Mutating a nanobody against an HPt domain

The surface this nanobody covered was mostly helical, with a stretch of loop, and it mixed hydrophobic side chains with acidic and neutral polar ones. The target was an HPt domain-containing protein from an unclassified Picosynechococcus, possibly just one domain of it. All structures and binding outcomes here came from computation, and none was measured.

Target sequence: MFDDSRLAAEISLDDLMEIVSDDVEVLKDVLKSFLEDAPKLLQEMQNGLLSQDLETIERNAHTLKSNSRLFRAKIFAEQCQALEDNARQSNWSSVTVQVPKLCQNFQVIARVLTAKLEQL

Starting nanobody: QVQLQESGGGLVQPGGSLRLSCAASGSLSGAVVVGWYRQVPGKERELVATILSSGRTTFADSARGRFTISRGNAKNTVYLQMNNLKPEDTAVYYCWSLSLRGGAQLTWGQGTQVTVSS

Predicted structure:
């Protein structure tokens, strides 16, 4: 609840709109690509928990961190950074908690971005 | 990291045609957006044409009906076909791409000069 409002409050499309020179149709397609791809990255991380694949968890956390910054999702990106760091350091006790939490928090990000996409 | 190189610019008479090429050091099939900007010195850049990963294309009003954008047979090339060129099309044309694969990456080429003059 409180984490949801903080995650949602930072999200903005202003940087991406500048990148695409105010082309709303291009903006929509970038959003759709992120919303389609990010769940796949998260599923691979969950699979990595089962197969003990810290390299995939680290790599996908890095990708998700970088992509989330396009939408000014700073808190979410910091959570991705922490997971990336813990995966790199083989901190398994932290990684097993962080991956499910990141999946839950992504649902907030996805809901906000989907609402913004529908308003375009 | 993908690098972009434009070619095909030059001097052409009004009403003429040019085809610009954008060659990437790697595949562009994973890019969300590939497109072309142009810039006249002292003015802001104008987005001219894009081709999206879906295959959908977009065009600036000034280019619609005269320009087309396409992917080459190789996955590392994008073309801008410019027909019925006008003096107002004179600019430096930049290839540009945005990819989300492996992280957000915005890449620009170095530009190619197009001059439309009688």
């Amino acid at each position: 609840m409180f984490d949801d409002s903080r995650l949602a409050a930072e999200i903005s499309l202003d940087d991406l709109m500048e990148i695409v020179s105010d082309d709303v149709e291009v903006l929509k397609d970038v959003l759709k690509s992120f919303l389609e791809d990010a769940p796949k990255l998260l599923q691979e991380m969950q699979n990595g928990l089962l197969s003990q694949d810290l390299e995939t968890i680290e790599r996908n956390a890095h990708t998700l961190k970088s992509n989330s910054r396009l939408f000014r999702a700073k808190i979410f990106a910091e959570q991705c950074q922490a997971l990336e760091d813990n995966a790199r350091q083989s901190n398994w006790s932290s990684v097993t908690v962080q991956v499910p939490k990141l999946c839950q928090n992504f649902q907030v990000i996805a809901r906000v971005l989907t609402a913004k996409l529908e308003q375009l | 990291q993908v690098q972009l190189q434009e070619s095909g610019g030059g001097l052409v008479q009004p009403g003429g045609s040019l085809r610009l090429s954008c060659a990437a050091s790697g595949s562009l099939s994973g890019a969300v957006v590939v497109g072309w900007y142009r810039q006249v010195p002292g003015k802001e850049r104008e987005l001219v044409a894009t081709i999206l990963s879906s295959g959908r294309t977009t065009f600036a009003d000034s280019a619609r009906g005269r320009f087309t954008i396409s992917r080459g047979n190789a996955k590392n090339t994008v073309y801008l076909q410019m027909n019925n060129l006008k003096p107002e099309d004179t600019a430096v044309y930049y290839c540009w791409s945005l990819s989300l694969r492996g992280g957000a990456q915005l890449t620009w080429g170095q530009g190619t000069q197009v001059t439309v003059s009688s």

Numbering is sequential along each chain, with no antibody scheme applied. In the starting model, the binder's CDR1 and CDR2 lay along the target's helix bearing Glu25, Val26, Asp29, Val30 and Ser33. CDR3 reached the target's Ile19, Phe34, Ser66, Asn67 and Leu70, while the framework met Ile19, Ser21 and Asp23. Each variant was made from and compared with the best design so far, the incumbent.

Proline in place of Arg56, in CDR2, was likely a setback. The arginine had formed salt bridges with the target's Glu25 and Asp29, whereas proline made no lasting contact. Small gains elsewhere did not compensate, presumably because a positive charge suited these two acids. The starting design stayed.

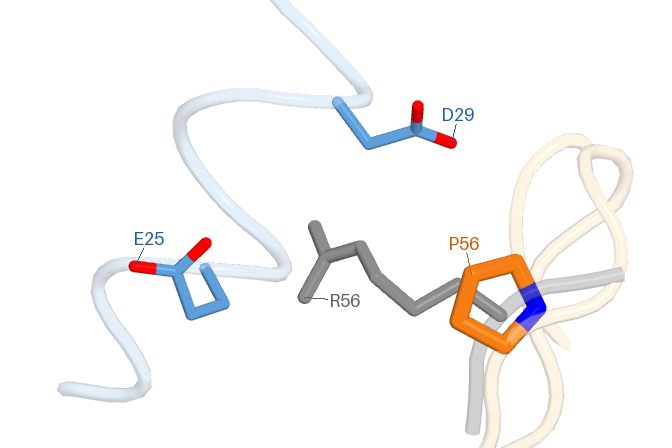
Proline in place of binder Arg56 near target Glu25 and Asp29, with the old side chain gray, the new one orange and target residues blue. Dashes in these pictures mark polar contacts in a single prediction; only those that persist from model to model count as bonds in the text.

With isoleucine in place of Thr50 in CDR2 and proline in place of Gly103 in CDR3, the complex was predicted to be far looser. Thr50 had rested on the target's Val26, and Gly103 had grazed Thr63, Ser66 and Asn67. The variant could not be placed reliably, so either extra bulk or a stiffened loop might have been responsible.

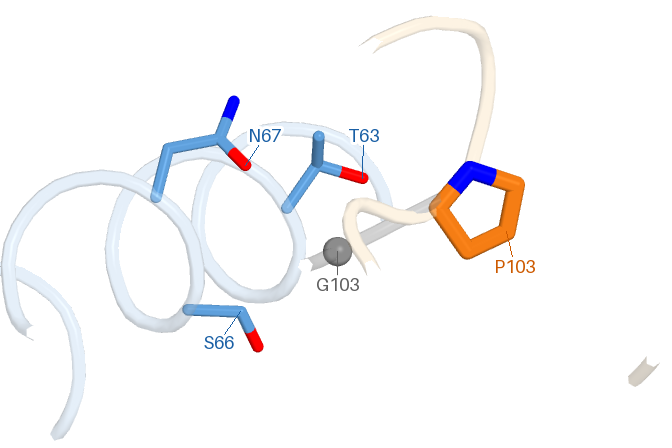
Proline in place of binder Gly103, with target Thr63, Ser66 and Asn67.

Engineered into the incumbent, isoleucine in place of Val32 in CDR1 and glutamine in place of Leu106 in CDR3 tightened predicted binding. Position 32 still lay against the target's Val30 and Ser33, and position 106 against Ile19. The binder's Thr58 gained a hydrogen bond to target Asp23. Isoleucine's extra carbon may have improved the fit, but neither mutation was tested alone. Both were carried forward.

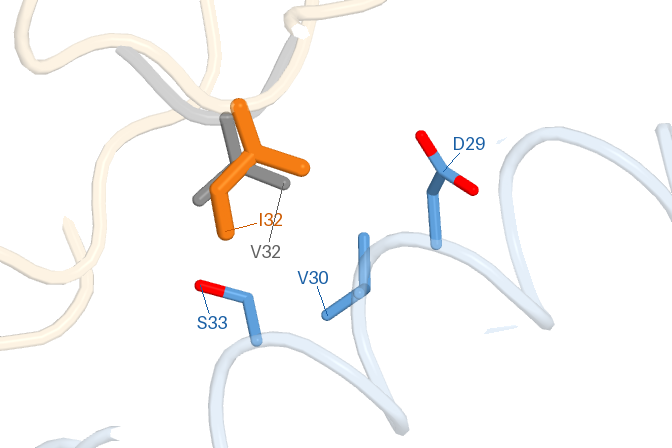
Isoleucine in place of binder Val32, with target Asp29, Val30 and Ser33.

I'd call leucine in place of Thr50 a heavy loser for predicted binding. Despite being larger and more hydrophobic, leucine hardly reached the target's Val26, where threonine had packed. The binder's framework Tyr37 also lost its hydrogen bond to the backbone of target Ile19, though binder Arg56 gained one to the Glu25 backbone. I inferred that this site needed threonine's particular shape.

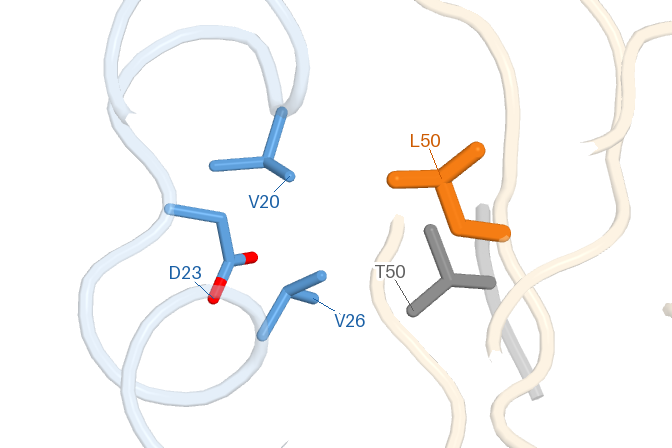
Leucine in place of binder Thr50, with target Val20, Asp23 and Val26.

Isoleucine in place of Thr58 in CDR2, with aspartate in place of Gly102 in CDR3, was likely a major setback. Position 58 traded its hydrogen bond and packing at the target's Asp23 for packing on Glu25. Glycine had brushed the target's His62 and Thr63, and aspartate brushed only Thr63. The binder's Thr50 and Leu52 both left target Val26, and its Tyr37 lost the bond to Ile19. The blame could not be divided between the mutations.

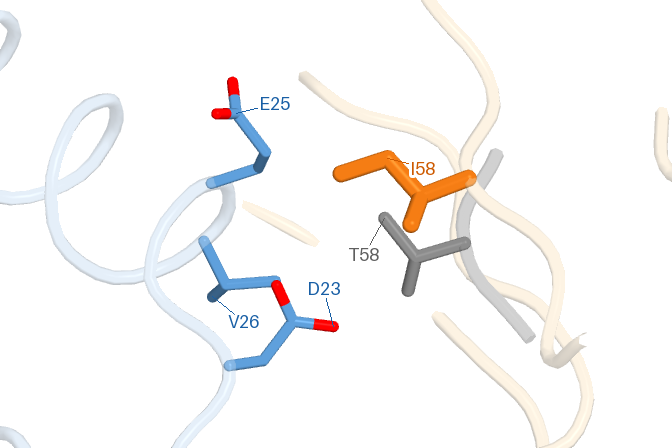
Isoleucine in place of binder Thr58, with target Asp23, Glu25 and Val26.

The complex bearing two CDR3 mutations, phenylalanine in place of Trp96 and serine in place of Ala104, was modelled as much looser. Both aromatics only skimmed the target's Ile19. Alanine, however, had packed on target Leu70 and made backbone hydrogen bonds to Ser66 and Asn67, and serine scarcely touched any of them. The binder shifted, and CDR2 lost contacts with target Val26 and Asp23. A hydroxyl may have suited Leu70 poorly, though the smaller ring at 96 could also have mattered.

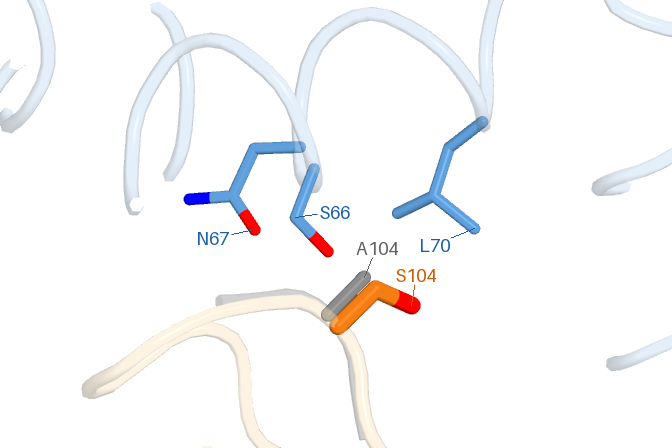
Serine in place of binder Ala104, with target Ser66, Asn67 and Leu70.

Introduced together in CDR2, aspartate in place of Ser53 and tyrosine in place of Arg56 loosened predicted binding. Position 53 had no persistent contact before or after. Tyrosine leaned on the target's Glu25 but could not replace the salt bridges to Glu25 and Asp29. As with proline, losing the positive charge was a plausible cause, here perhaps compounded by adding an acid.

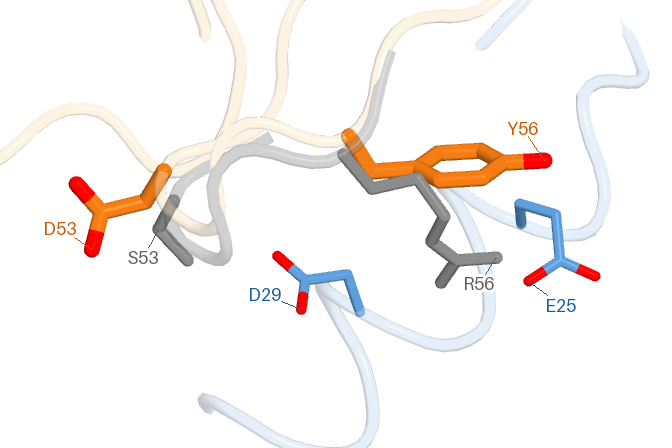
Tyrosine in place of binder Arg56 and aspartate in place of Ser53, with target Glu25 and Asp29.

I'd rate proline in place of Leu98 with leucine in place of Ala104, both in CDR3, a big loser in the predictions. Leu98 had covered the target's Val30, and Ala104 had held Ser66, Asn67 and Leu70. No dependable binding arrangement emerged. Proline, which lacks a backbone NH, might have distorted the loop, but the pairing left that open.

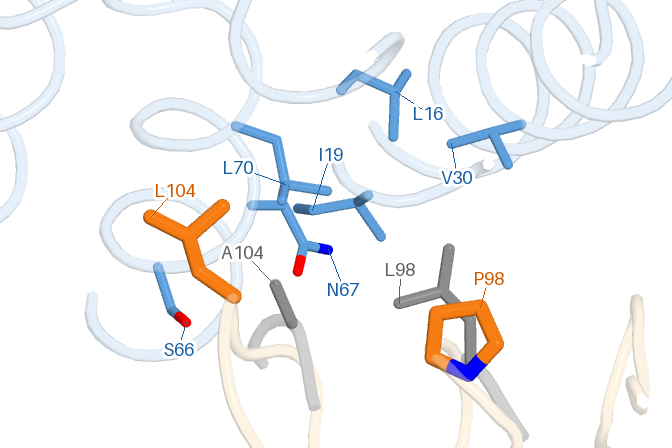
Leucine in place of binder Ala104 and proline in place of Leu98, laid onto the earlier pose near target Ile19, Val30, Asn67 and Leu70.

Leucine in place of Ile32, with tyrosine in place of Leu100 in CDR3, was likely a severe setback. Ile32 had sat on the target's Val30 and Ser33. Leu100 had packed against target Phe34 and Asn67 and hydrogen-bonded to Asn67 through its backbone. With no trustworthy placement for the variant, crowding along this helix was only a guess.

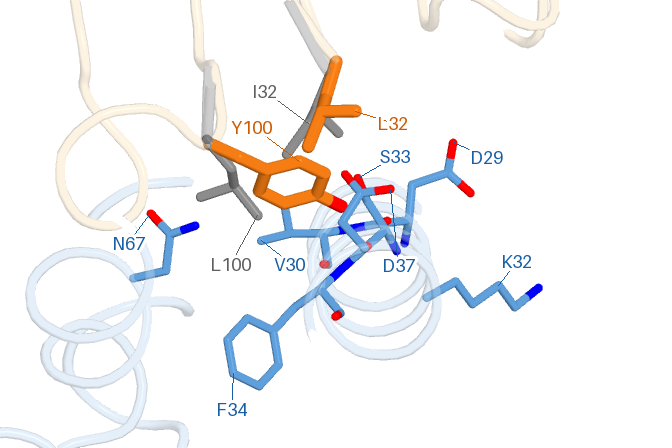
Tyrosine in place of binder Leu100 and leucine in place of Ile32, laid onto the earlier pose near target Val30, Ser33, Phe34 and Asn67.

With just phenylalanine in place of Leu100, the predicted complex was far looser than the incumbent's. Leucine's contacts with the target's Phe34 and Asn67 gave way to an uncertain pose. Since this mutation stood alone, it suggested that a rigid ring fitted poorly where the smaller, branched leucine had sat.

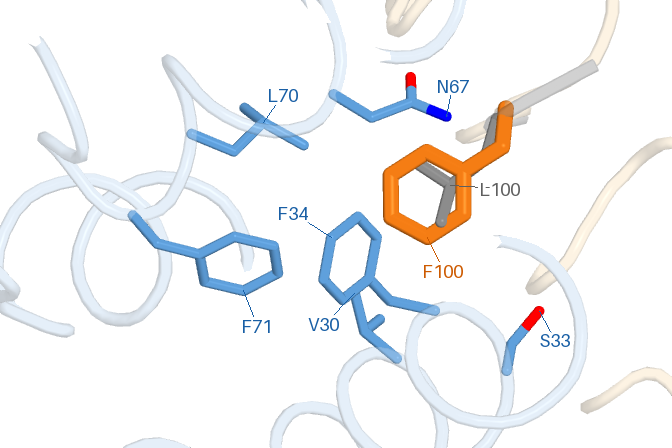
Phenylalanine in place of binder Leu100, with target Val30, Phe34, Asn67 and Leu70.

Built into the incumbent, valine in place of Ile32 plus phenylalanine in place of Leu100 loosened predicted binding, though less severely. Valine kept the contacts with the target's Val30 and Ser33. The ring now settled against target Val30, Phe34, Asn67 and Leu70, retaining the backbone bond, but CDR2 lost contacts with Val26 and Asp23. Only position 32 differed from the previous variant, so the smaller valine probably made room for the ring. Even so, the wider contact did not beat the incumbent.

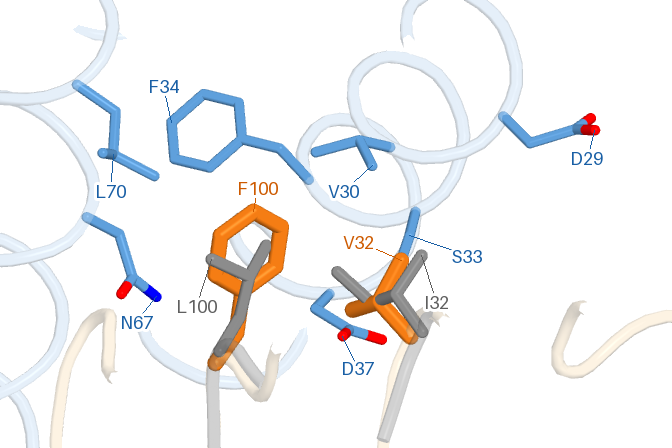
Phenylalanine in place of binder Leu100 and valine in place of Ile32, with target Val30, Ser33, Phe34, Asn67 and Leu70.

I'd call isoleucine in place of Val34 in CDR1, with tyrosine in place of Ala104, a predicted winner. Position 34 had no stable target contact either way. Tyrosine kept the backbone bonds to the target's Ser66 and Asn67 and the packing on Leu70, and also reached Ile19. Binder Leu47 picked up target Val20, while Arg56 lost its bridge to Asp29. A ring spanning two hydrophobic residues was an attractive explanation, but an indirect effect of Ile34 could not be excluded. This variant became the incumbent.

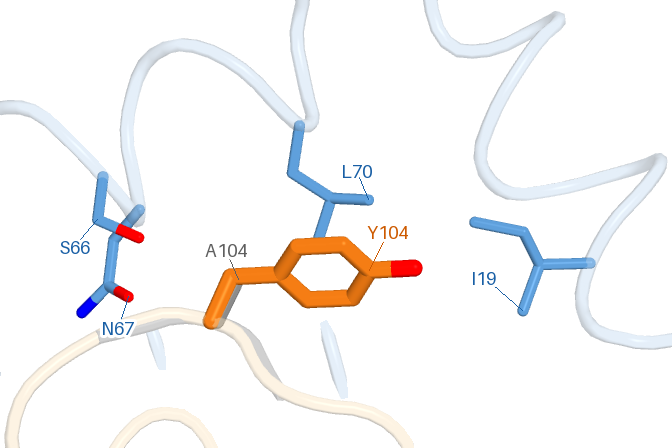
Tyrosine in place of binder Ala104, with target Ile19, Ser66, Asn67 and Leu70.

Phenylalanine in place of Leu98 was likely a step backward. Leucine had packed on the target's Val30, and the ring added Ile19 and Leu70. In the framework, binder Tyr37 gained target Ser21, and Leu47 moved from Val20 to Asp23. The contacts did not readily explain the loss, although the ring may have competed for space with the binder's Tyr104.

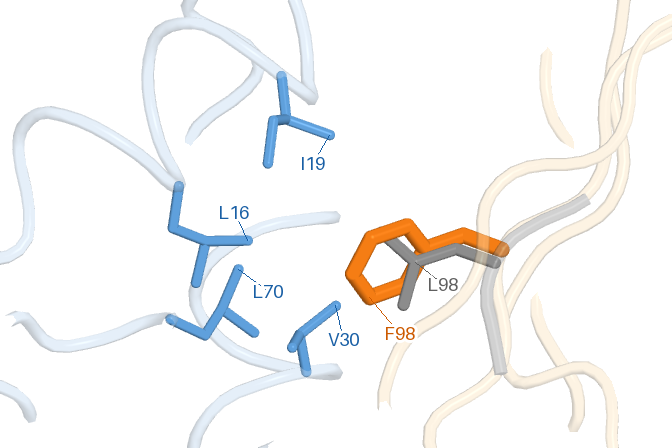
Phenylalanine in place of binder Leu98, with target Leu16, Ile19, Val30 and Leu70.

The complex with isoleucine in place of Thr58 and phenylalanine in place of Leu100 was expected to be much looser. Threonine had bonded to the target's Asp23 and leucine had met Phe34 and Asn67, but the variant's position could not be pinned down. Phe100 had already fared this badly alongside the binder's Ile32, so little could be concluded about Ile58.

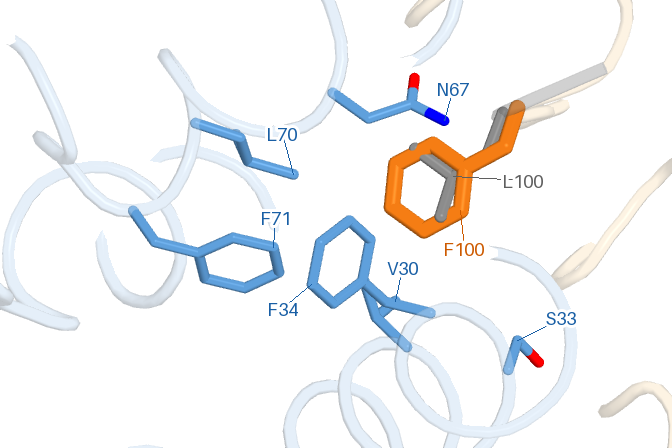
Phenylalanine in place of binder Leu100, with target Val30, Phe34, Asn67 and Leu70.

Added to the incumbent, alanine in place of Thr50 and arginine in place of Leu98 sharply loosened predicted binding. The original residues had covered the target's Val26 and Val30, respectively, and the variant found no convincing pose. Alanine may have left a gap, or arginine may have put a charge on a hydrophobic patch.

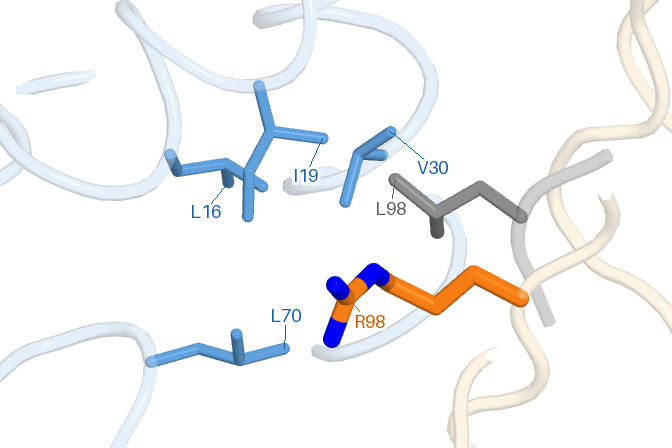
Arginine in place of binder Leu98, with target Leu16, Ile19, Val30 and Leu70.

I'd call aspartate in place of Thr58 with arginine in place of Gly103 a loser by a wide predicted margin. The nanobody adopted a different pose. Position 58 left the target's Asp23 for Ser21, and position 103 moved from the edge of Thr63, Ser66 and Asn67 to faint contact with target Asp37, Leu41, Glu44 and Asn60. Repulsion from Asp23 or the loss of glycine's compactness could each have displaced it.

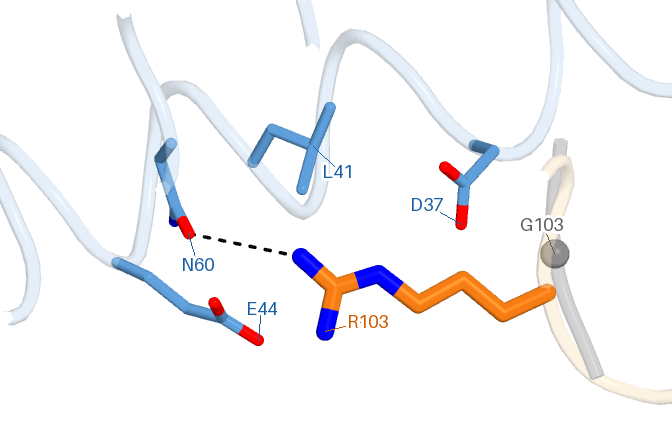
Arginine in place of binder Gly103, with the old binder laid onto the new pose near target Asp37, Leu41, Glu44 and Asn60.

Tyrosine in place of Ile32 with histidine in place of Gly103 was likely a large setback. Rings replaced a side chain nestled on the target's Val30 and Ser33 and a glycine lying close to Thr63, Ser66 and Asn67. No credible pose resulted, and either ring might have been too bulky.

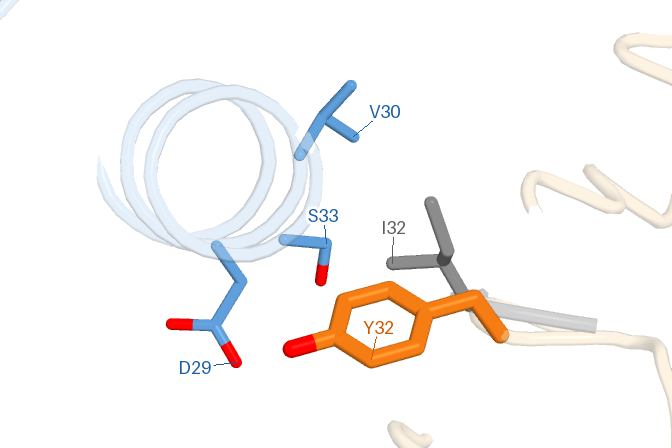
Tyrosine in place of binder Ile32, laid onto the earlier pose near target Asp29, Val30 and Ser33.

With valine in place of Thr58, the complex was predicted to be tighter. Swapping a hydroxyl for a methyl removed the hydrogen bond to the target's Asp23, and valine packed on Glu25 instead. Binder Val33 gained target Val30, and binder Ser53 hydrogen-bonded to Asp29 through both backbone and side chain. Valine apparently let these loops settle better against the helix. Isoleucine had also reached Glu25, but it was larger and never tested alone. Val58 was kept.

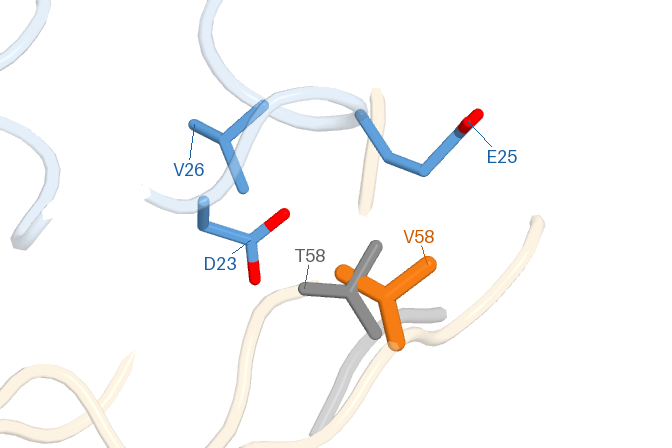
Valine in place of binder Thr58, with target Asp23, Glu25 and Val26.

Engineered into the incumbent, lysine in place of both Ile32 and Tyr104 greatly loosened predicted binding, and the pose changed. Lys32 formed a salt bridge with the target's Asp29 but gave up packing on Asp29, Val30 and Ser33. Lys104 lay on target Thr63, without the backbone bonds to Ser66 and Asn67 or the contact with Leu70. The new charge pair seemingly could not repay those losses.

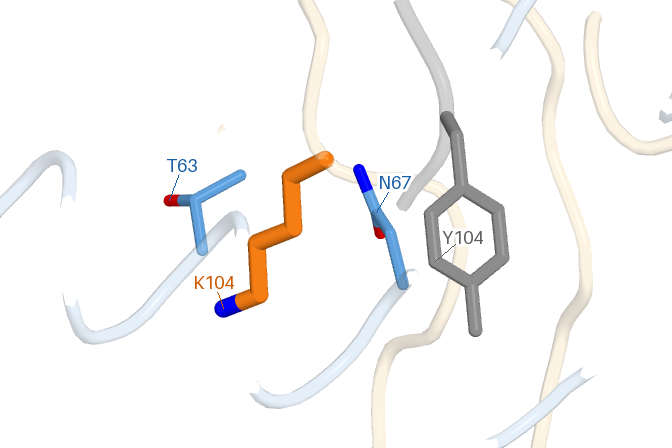
Lysine in place of binder Tyr104, with the old binder laid onto the new pose near target Thr63 and Asn67.

The best design overall was therefore the Val58 variant, which also carried Ile32, Ile34, Tyr104 and Gln106. It was predicted to bind far better than the starting nanobody, and its interface was modelled with confidence.

Final nanobody: QVQLQESGGGLVQPGGSLRLSCAASGSLSGAIVIGWYRQVPGKERELVATILSSGRTVFADSARGRFTISRGNAKNTVYLQMNNLKPEDTAVYYCWSLSLRGGYQQTWGQGTQVTVSS

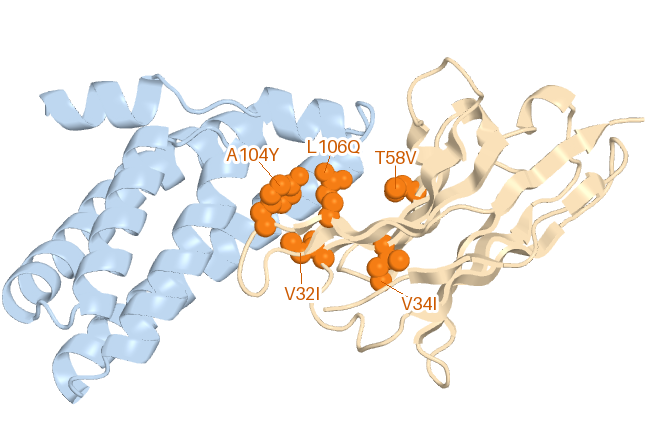
The whole final complex, with the target pale blue, the binder pale orange and side chains that differ from the start as orange spheres.

For this target, the predictions favored a close fit by mostly aliphatic side chains. The binder's Ile32, Val33, Thr50, Leu52 and Leu98 covered the target's Val26 and Val30, and Leu100 met Phe34. Position 104 accepted a tyrosine against target Leu70 while keeping its backbone bonds to Ser66 and Asn67. In the framework, Tyr37 bonded to the target's Ile19 backbone and Leu47 packed on Val20. Along the acidic edge, the preferred arrangement was Arg56 paired with target Glu25, a compact Val58 beside it, and Ser53 bonding to Asp29.

The predictions argued against removing the charge at binder position 56, resizing Thr50, or putting rings at 98 and 100, even where a ring touched more of the target. On the weaker evidence of paired mutations, they also favored keeping Gly102 and Gly103 and avoiding charges at 32, 98 and 104.